# Designing a minibinder against a Bradyrhizobium DUF6894 family protein

Target sequence: MPTYFFDQHIGSEIDVDTDGTDLLDLGTARRASLELLGEAIILERARFPFGELSIVVRDEKGPVLRVSANVVTEELAPSQPTAKKPASRAS

Starting binder: MSEKIKELIKEILGEKTAEKIEKKAKNPNELIELAVRELRKKIRILREQLSEEELEEYFKELEKGMKGKLSEKEYEEFFEKLLKLVKKIKKQ

Predicted structure:
Amino acid sequence: MPTYFFDQHIGSEIDVDTDGTDLLDLGTARRASLELLGEAIILERARFPFGELSIVVRDEKGPVLRVSANVVTEELAPSQPTAKKPASRAS
Amino acid sequence: MSEKIKELIKEILGEKTAEKIEKKAKNPNELIELAVRELRKKIRILREQLSEEELEEYFKELEKGMKGKLSEKEYEEFFEKLLKLVKKIKKQ
């Protein structure tokens, strides 16, 4: 079974996976990388907004997969206080 | 600090990962928290390949290894934290 390494990138911070995990194939590694990405979003939620979050999967030959998320938070006003008909613009 | 705990972390997480978190940790409690974090990631990865039954066996083997190396008090302090977190992740 190939050994895969799951490096976690949070903005400029990188947590390198030094031990790796033996997995059946790249498909399994892809699913694992998505699980790790989702967990990272949950665990790092107090740091929002922040930069890109990604998991880089490496095997013996080097990087083979990257999964990433850019979580964007936008406060939405239910309506603007001036949502009445605006004065006409000069044309 | 406790050589038993450091040896256990090395056995559970591997030598390289153990060295990585030992360098990061500023005190024994932080070392345990970093170890728990690393184990969470390992379990998340393994669950994509292992069945729930296989994961249960993996967990039982970890517990068995710990019981042979820790006093009852050390086991409760270290493993209880780990166990709760890992079981919580398994249910997700």

All structures and outcomes here are computed predictions, and none has been measured in a laboratory.

## Trial 1: E48->V

The binder's E48, in helix 3, lies against target R31, A32 and E35. It forms a salt bridge and a backbone hydrogen bond with R31, but sits near the like charge of E35.

The substitution outperforms the starting design in silico and is carried forward. Valine keeps the packing on R31 and A32, while binder R40 gains contact with target L43, and binder Q49 with target T28. Relieving repulsion from E35 probably outweighs losing the salt bridge.

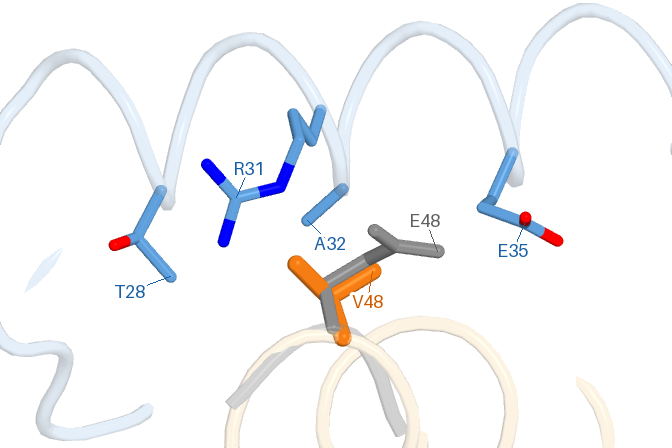
E48->V beside target T28, R31, A32 and E35, with the old side chain gray, the new one orange and target residues blue. These views use one predicted model apiece and draw its polar contacts as dashes; only those that persist from model to model count as bonds in the text.

## Trial 2: L8->I

Binder L8, in helix 1, has no lasting contact with the target.

The variant scores level with the best design so far and is dropped. Isoleucine also stays off the interface, and the similar hydrophobic side chain seems tolerated.

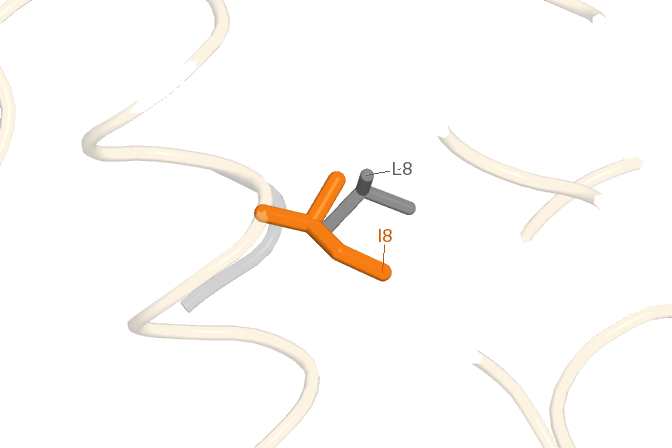
L8->I, with no target residue close enough to draw.

## Trial 3: K20->S + Q49->I

Binder K20, in helix 2, pairs with target D15 and hydrogen-bonds to the V16 backbone. Binder Q49, in helix 3, hydrogen-bonds to the backbone of target D22 and L24 and rests against L23, L24 and T28.

The pair scores far below the best design so far and is discarded. Serine loses hold of the target, isoleucine retains only L23, and binder K41 loses its salt bridge to D15. Stripping polar anchors from both ends of the site is the likely cause, though the two effects cannot be separated.

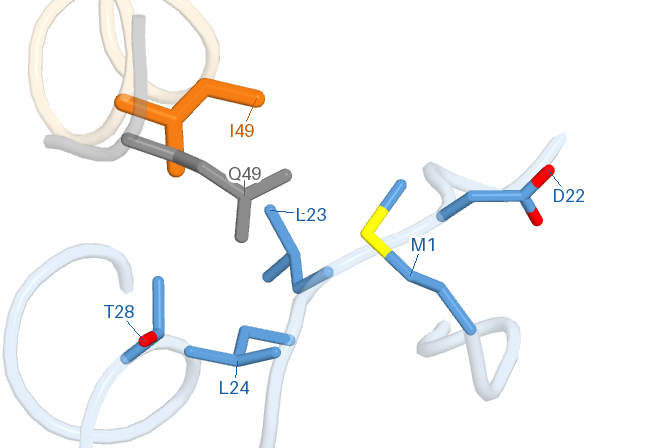
Q49->I with target M1, D22, L23, L24 and T28.

## Trial 4: R37->Q

Binder R37, in helix 3, forms a salt bridge with target E44.

The result is essentially unchanged, so arginine stays. Glutamine makes no persistent contact, suggesting that the bridge adds little overall.

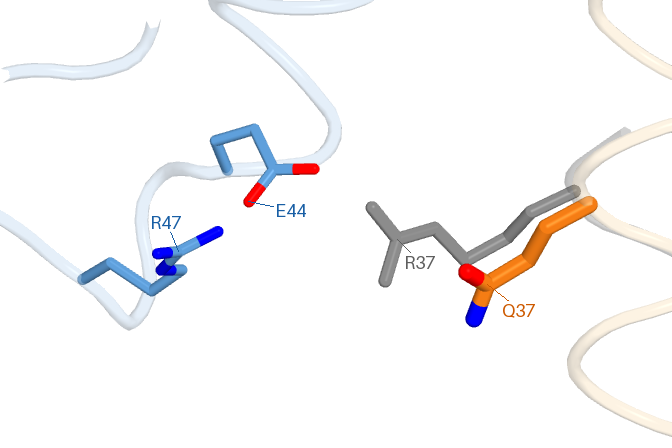
R37->Q near target E44 and R47.

## Trial 5: R37->N

The same arginine, paired with target E44, now becomes the shorter amide.

This variant scores above the best design so far and replaces it. Asparagine has no stable target contact. Binder T17 shifts its hydrogen bonding from target D19 toward T18, and binder K42 gains a salt bridge to D19. Since glutamine also removes the E44 bridge, that loss alone cannot explain the gain, and the cause remains unclear.

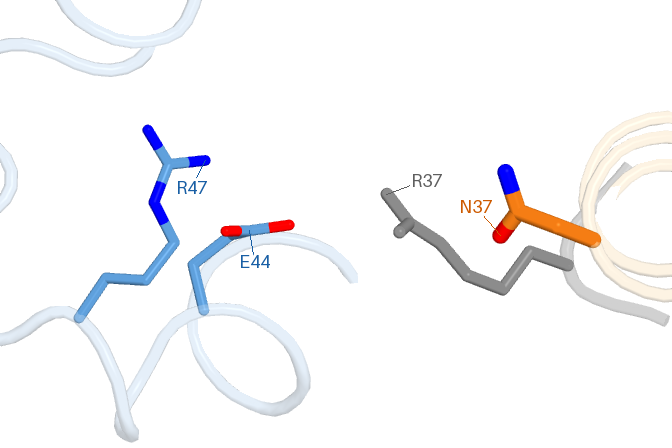
R37->N near target E44 and R47.

## Trial 6: T17->R

Binder T17, in helix 2, hydrogen-bonds to target T18 through both backbone and side chain.

Arginine underperforms in silico and is not kept. It only grazes target D17, T18 and D19. Although those aspartates offer complementary charge, a long side chain may fit poorly this close to the loop.

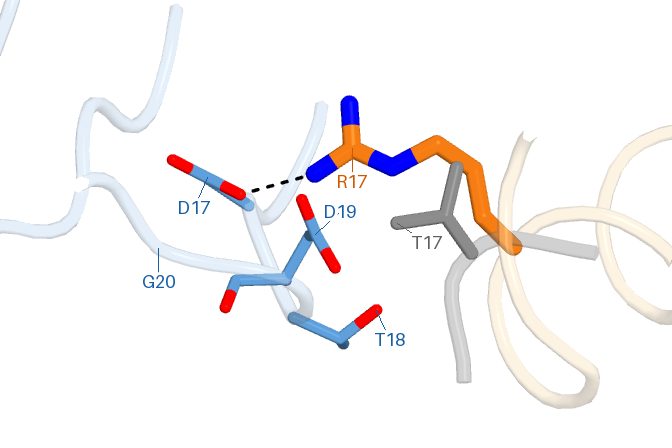
T17->R beside target D17, T18, D19 and G20.

## Trial 7: T17->A + K24->R

Binder T17 again starts with its hydrogen bonds to target T18. Binder K24, also in helix 2, has no regular partner on the target.

The pair ties with the best design so far and is set aside. Alanine preserves the backbone hydrogen bond, and arginine just brushes target D15. Small size may matter more at position 17 than the hydroxyl, although the second substitution could mask a cost.

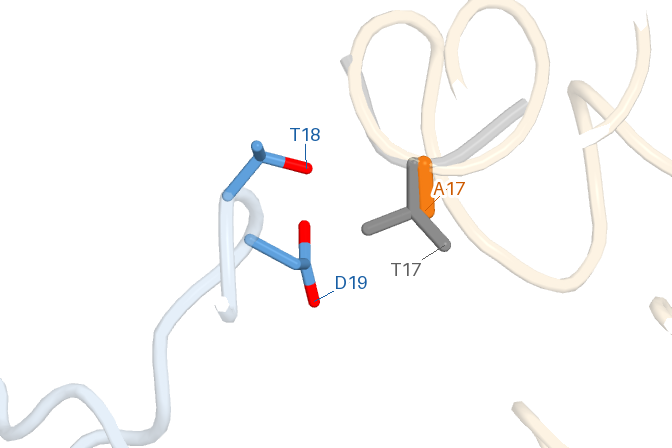
T17->A beside target T18 and D19.

## Trial 8: K42->L + L46->S

In helix 3, binder K42 pairs with target D19 and hydrogen-bonds to T21 and the G20 backbone. Binder L46 also leans on T21.

Together the substitutions underperform by a wide margin in silico and are dropped. The binder can no longer be placed confidently, so there are no new contacts to interpret. Changing both neighbours of T21 may unseat the helix, or serine may weaken the binder's own packing.

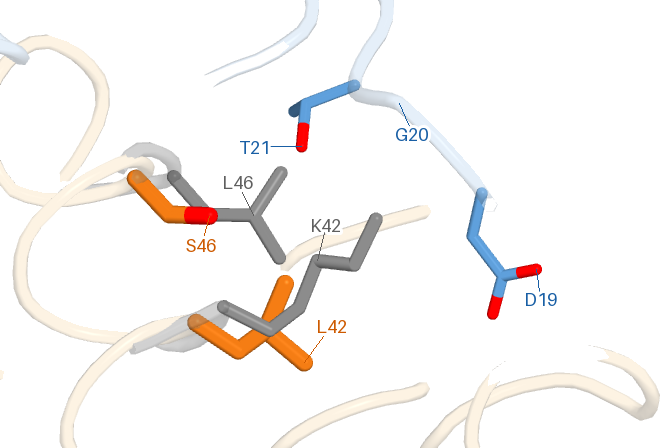
K42->L + L46->S near target D19, G20 and T21.

## Trial 9: I5->L

Binder I5, in helix 1, has no sustained target contact.

Nothing appreciable changes, and I5 remains. Leucine is equally uninvolved in the interface and probably fills much the same space.

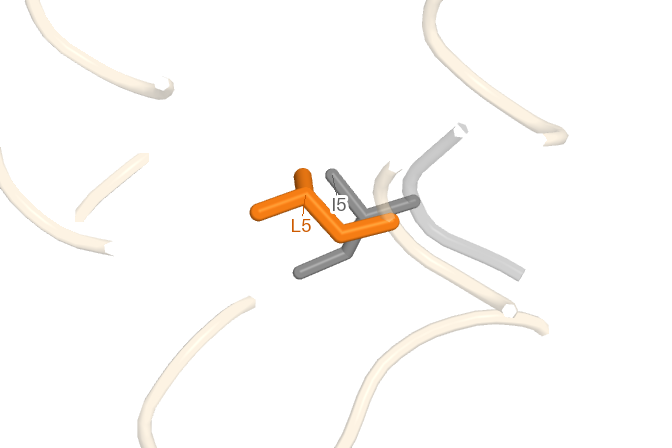
I5->L, with no target residue within drawing range.

## Trial 10: R40->M + K42->Y

Binder R40, in helix 3, lies against target E39 and L43 and forms a salt bridge with E39. Binder K42 holds the target loop from D19 to T21.

This combination falls far below the best design so far and is discarded. Methionine touches only E39 and tyrosine only T21, while binder T17 trades its bonds to T18 for one to D19. Losing positive charge against an acidic surface is a plausible cause, but this trial alone cannot say which position matters.

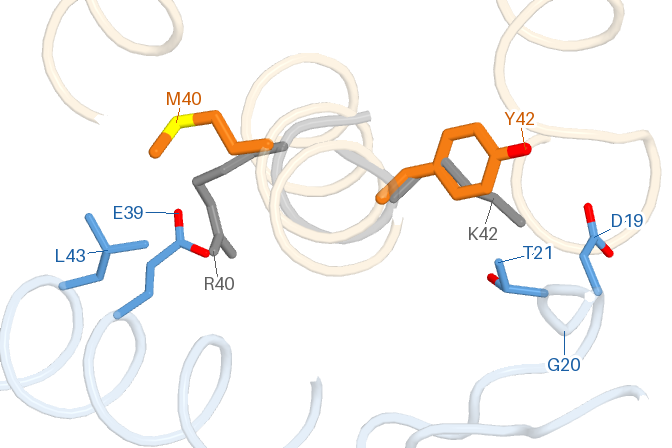
R40->M + K42->Y with target D19, G20, T21, E39 and L43.

## Trial 11: R44->N

Binder R44, in helix 3, forms salt bridges with target E35 and E39 and lies against E39.

The variant holds even in silico and is not adopted. Asparagine hydrogen-bonds to E39, and binder T17 regains target D19 as K42 loses it. A neutral polar contact appears sufficient here, perhaps because R40 still pairs with E39.

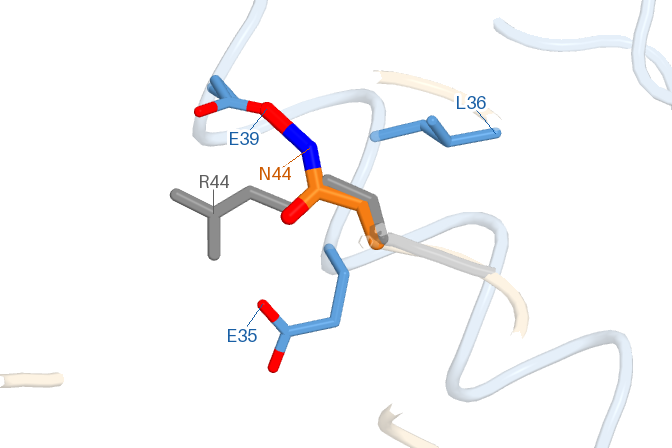
R44->N beside target E35, L36 and E39.

## Trial 12: K42->Y

Binder K42, which bonds to target D19, G20 and T21, now changes alone.

Tyrosine scores on a par with lysine, which is retained. The ring rests on T21, while binder K16 and T17 pick up hydrogen bonds to D19. The lysine's polar contacts thus look replaceable. That points to R40->M, alone or combined with tyrosine, as the problem in trial 10, and suggests that losing those contacts does not by itself explain trial 8.

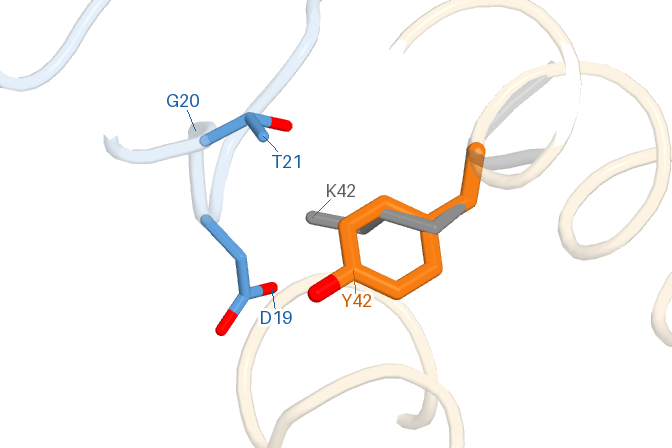
K42->Y beside target D19, G20 and T21.

## Trial 13: K41->R

Binder K41, in helix 3, pairs with target D15 and lies across L36.

The outcome is a tie, so lysine stays. Arginine reproduces both interactions, probably because each residue offers a positive tip on a long, partly hydrophobic stem.

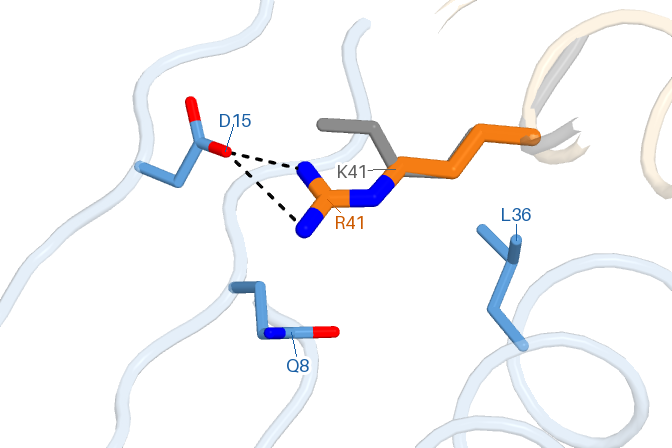
K41->R with target Q8, D15 and L36.

## Trial 14: K16->R + V48->A

Binder K16, in helix 2, rests on target T18. Binder V48 sits against target R31, A32 and E35.

The pair scores about the same as the best design so far and is left behind. Arginine keeps T18 and adds a backbone hydrogen bond to D19, while alanine still touches R31 and A32. This fits the idea that position 48 mainly benefits from shedding its negative charge.

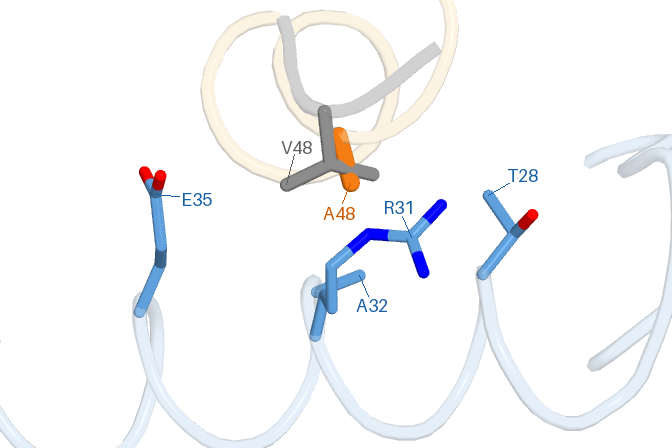
V48->A beside target T28, R31, A32 and E35.

## Trial 15: I5->L + G68->E

Neither binder I5, in helix 1, nor G68, in helix 4, consistently touches the target.

The pair outperforms the best design so far in silico, and both substitutions are carried forward. Neither new residue joins the interface. Binder T17 regains target D19 as K42 loses it, but that shift also accompanies ties. Because I5->L alone was neutral, G68->E or the combination is the likely source, possibly because glutamate favors a helix more than glycine does.

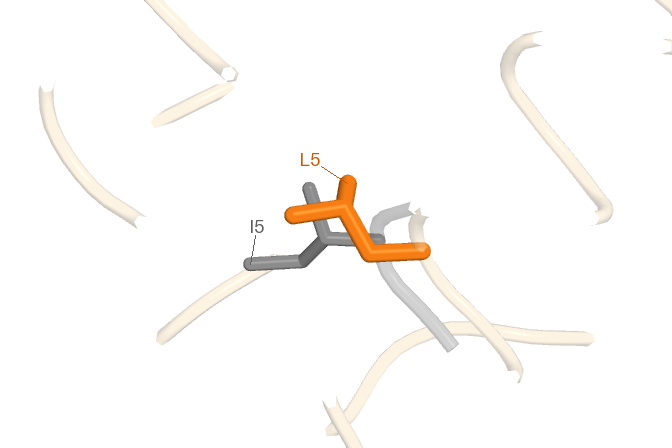
I5->L, with no target residue near enough to show.

## Trial 16: Y75->F + K87->E

Binder Y75 and K87, both in helix 5, lack stable target contacts.

The variant scores level and is not kept. Both replacements stay off the interface, which probably explains why removing a hydroxyl and reversing a charge have little net effect.

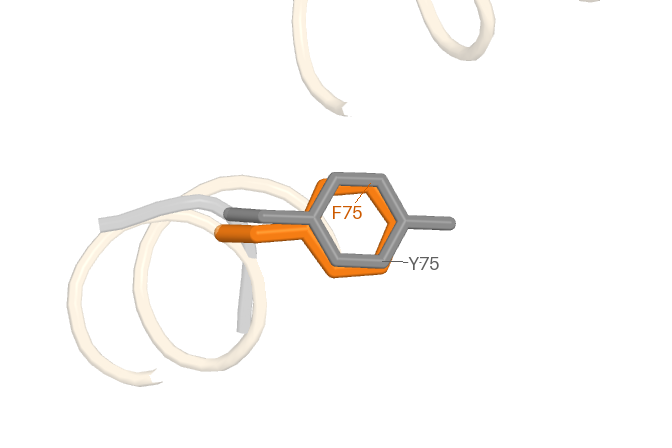
Y75->F, with no target residue close enough to draw.

## The final design

The overall best comes from trial 15 and carries I5->L + R37->N + E48->V + G68->E. It scores far above the starting design, with a confidently predicted interface.

Final sequence: MSEKLKELIKEILGEKTAEKIEKKAKNPNELIELAVNELRKKIRILRVQLSEEELEEYFKELEKGMKEKLSEKEYEEFFEKLLKLVKKIKKQ

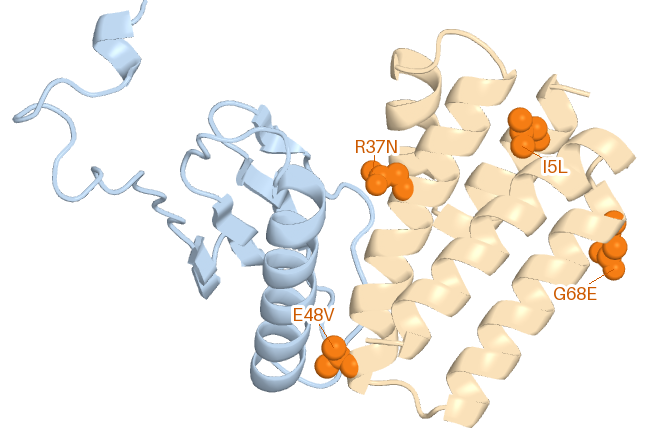
The final complex, with the target pale blue, the binder pale orange and side chains that differ from the start as orange spheres.

## What this target wants from a binder

The predictions favor a binder whose helix 3 combines positive charge with a hydrophobic center. Binder R40 meets target E39 and L43, and lysine or arginine at 41 meets D15 and L36. Binder I45, never varied, sits among target F6, T21, L23, A32 and L36, with binder L46 beside T21. Position 48 suits a small nonpolar residue, and Q49 supplies an amide for the target backbone at D22 and L24.

In helix 2, the predictions favor keeping K20 against target D15 and a small residue at 17 beside T18 and D19. Elsewhere, 42 accepts tyrosine and 44 accepts asparagine. Asparagine at 37 and glutamate at 68, the latter tested with L5, are favored without touching the target.

The models argue against glutamate at 48, arginine at 17, and the paired substitutions that remove K20 with Q49, K42 with L46, or R40 with K42.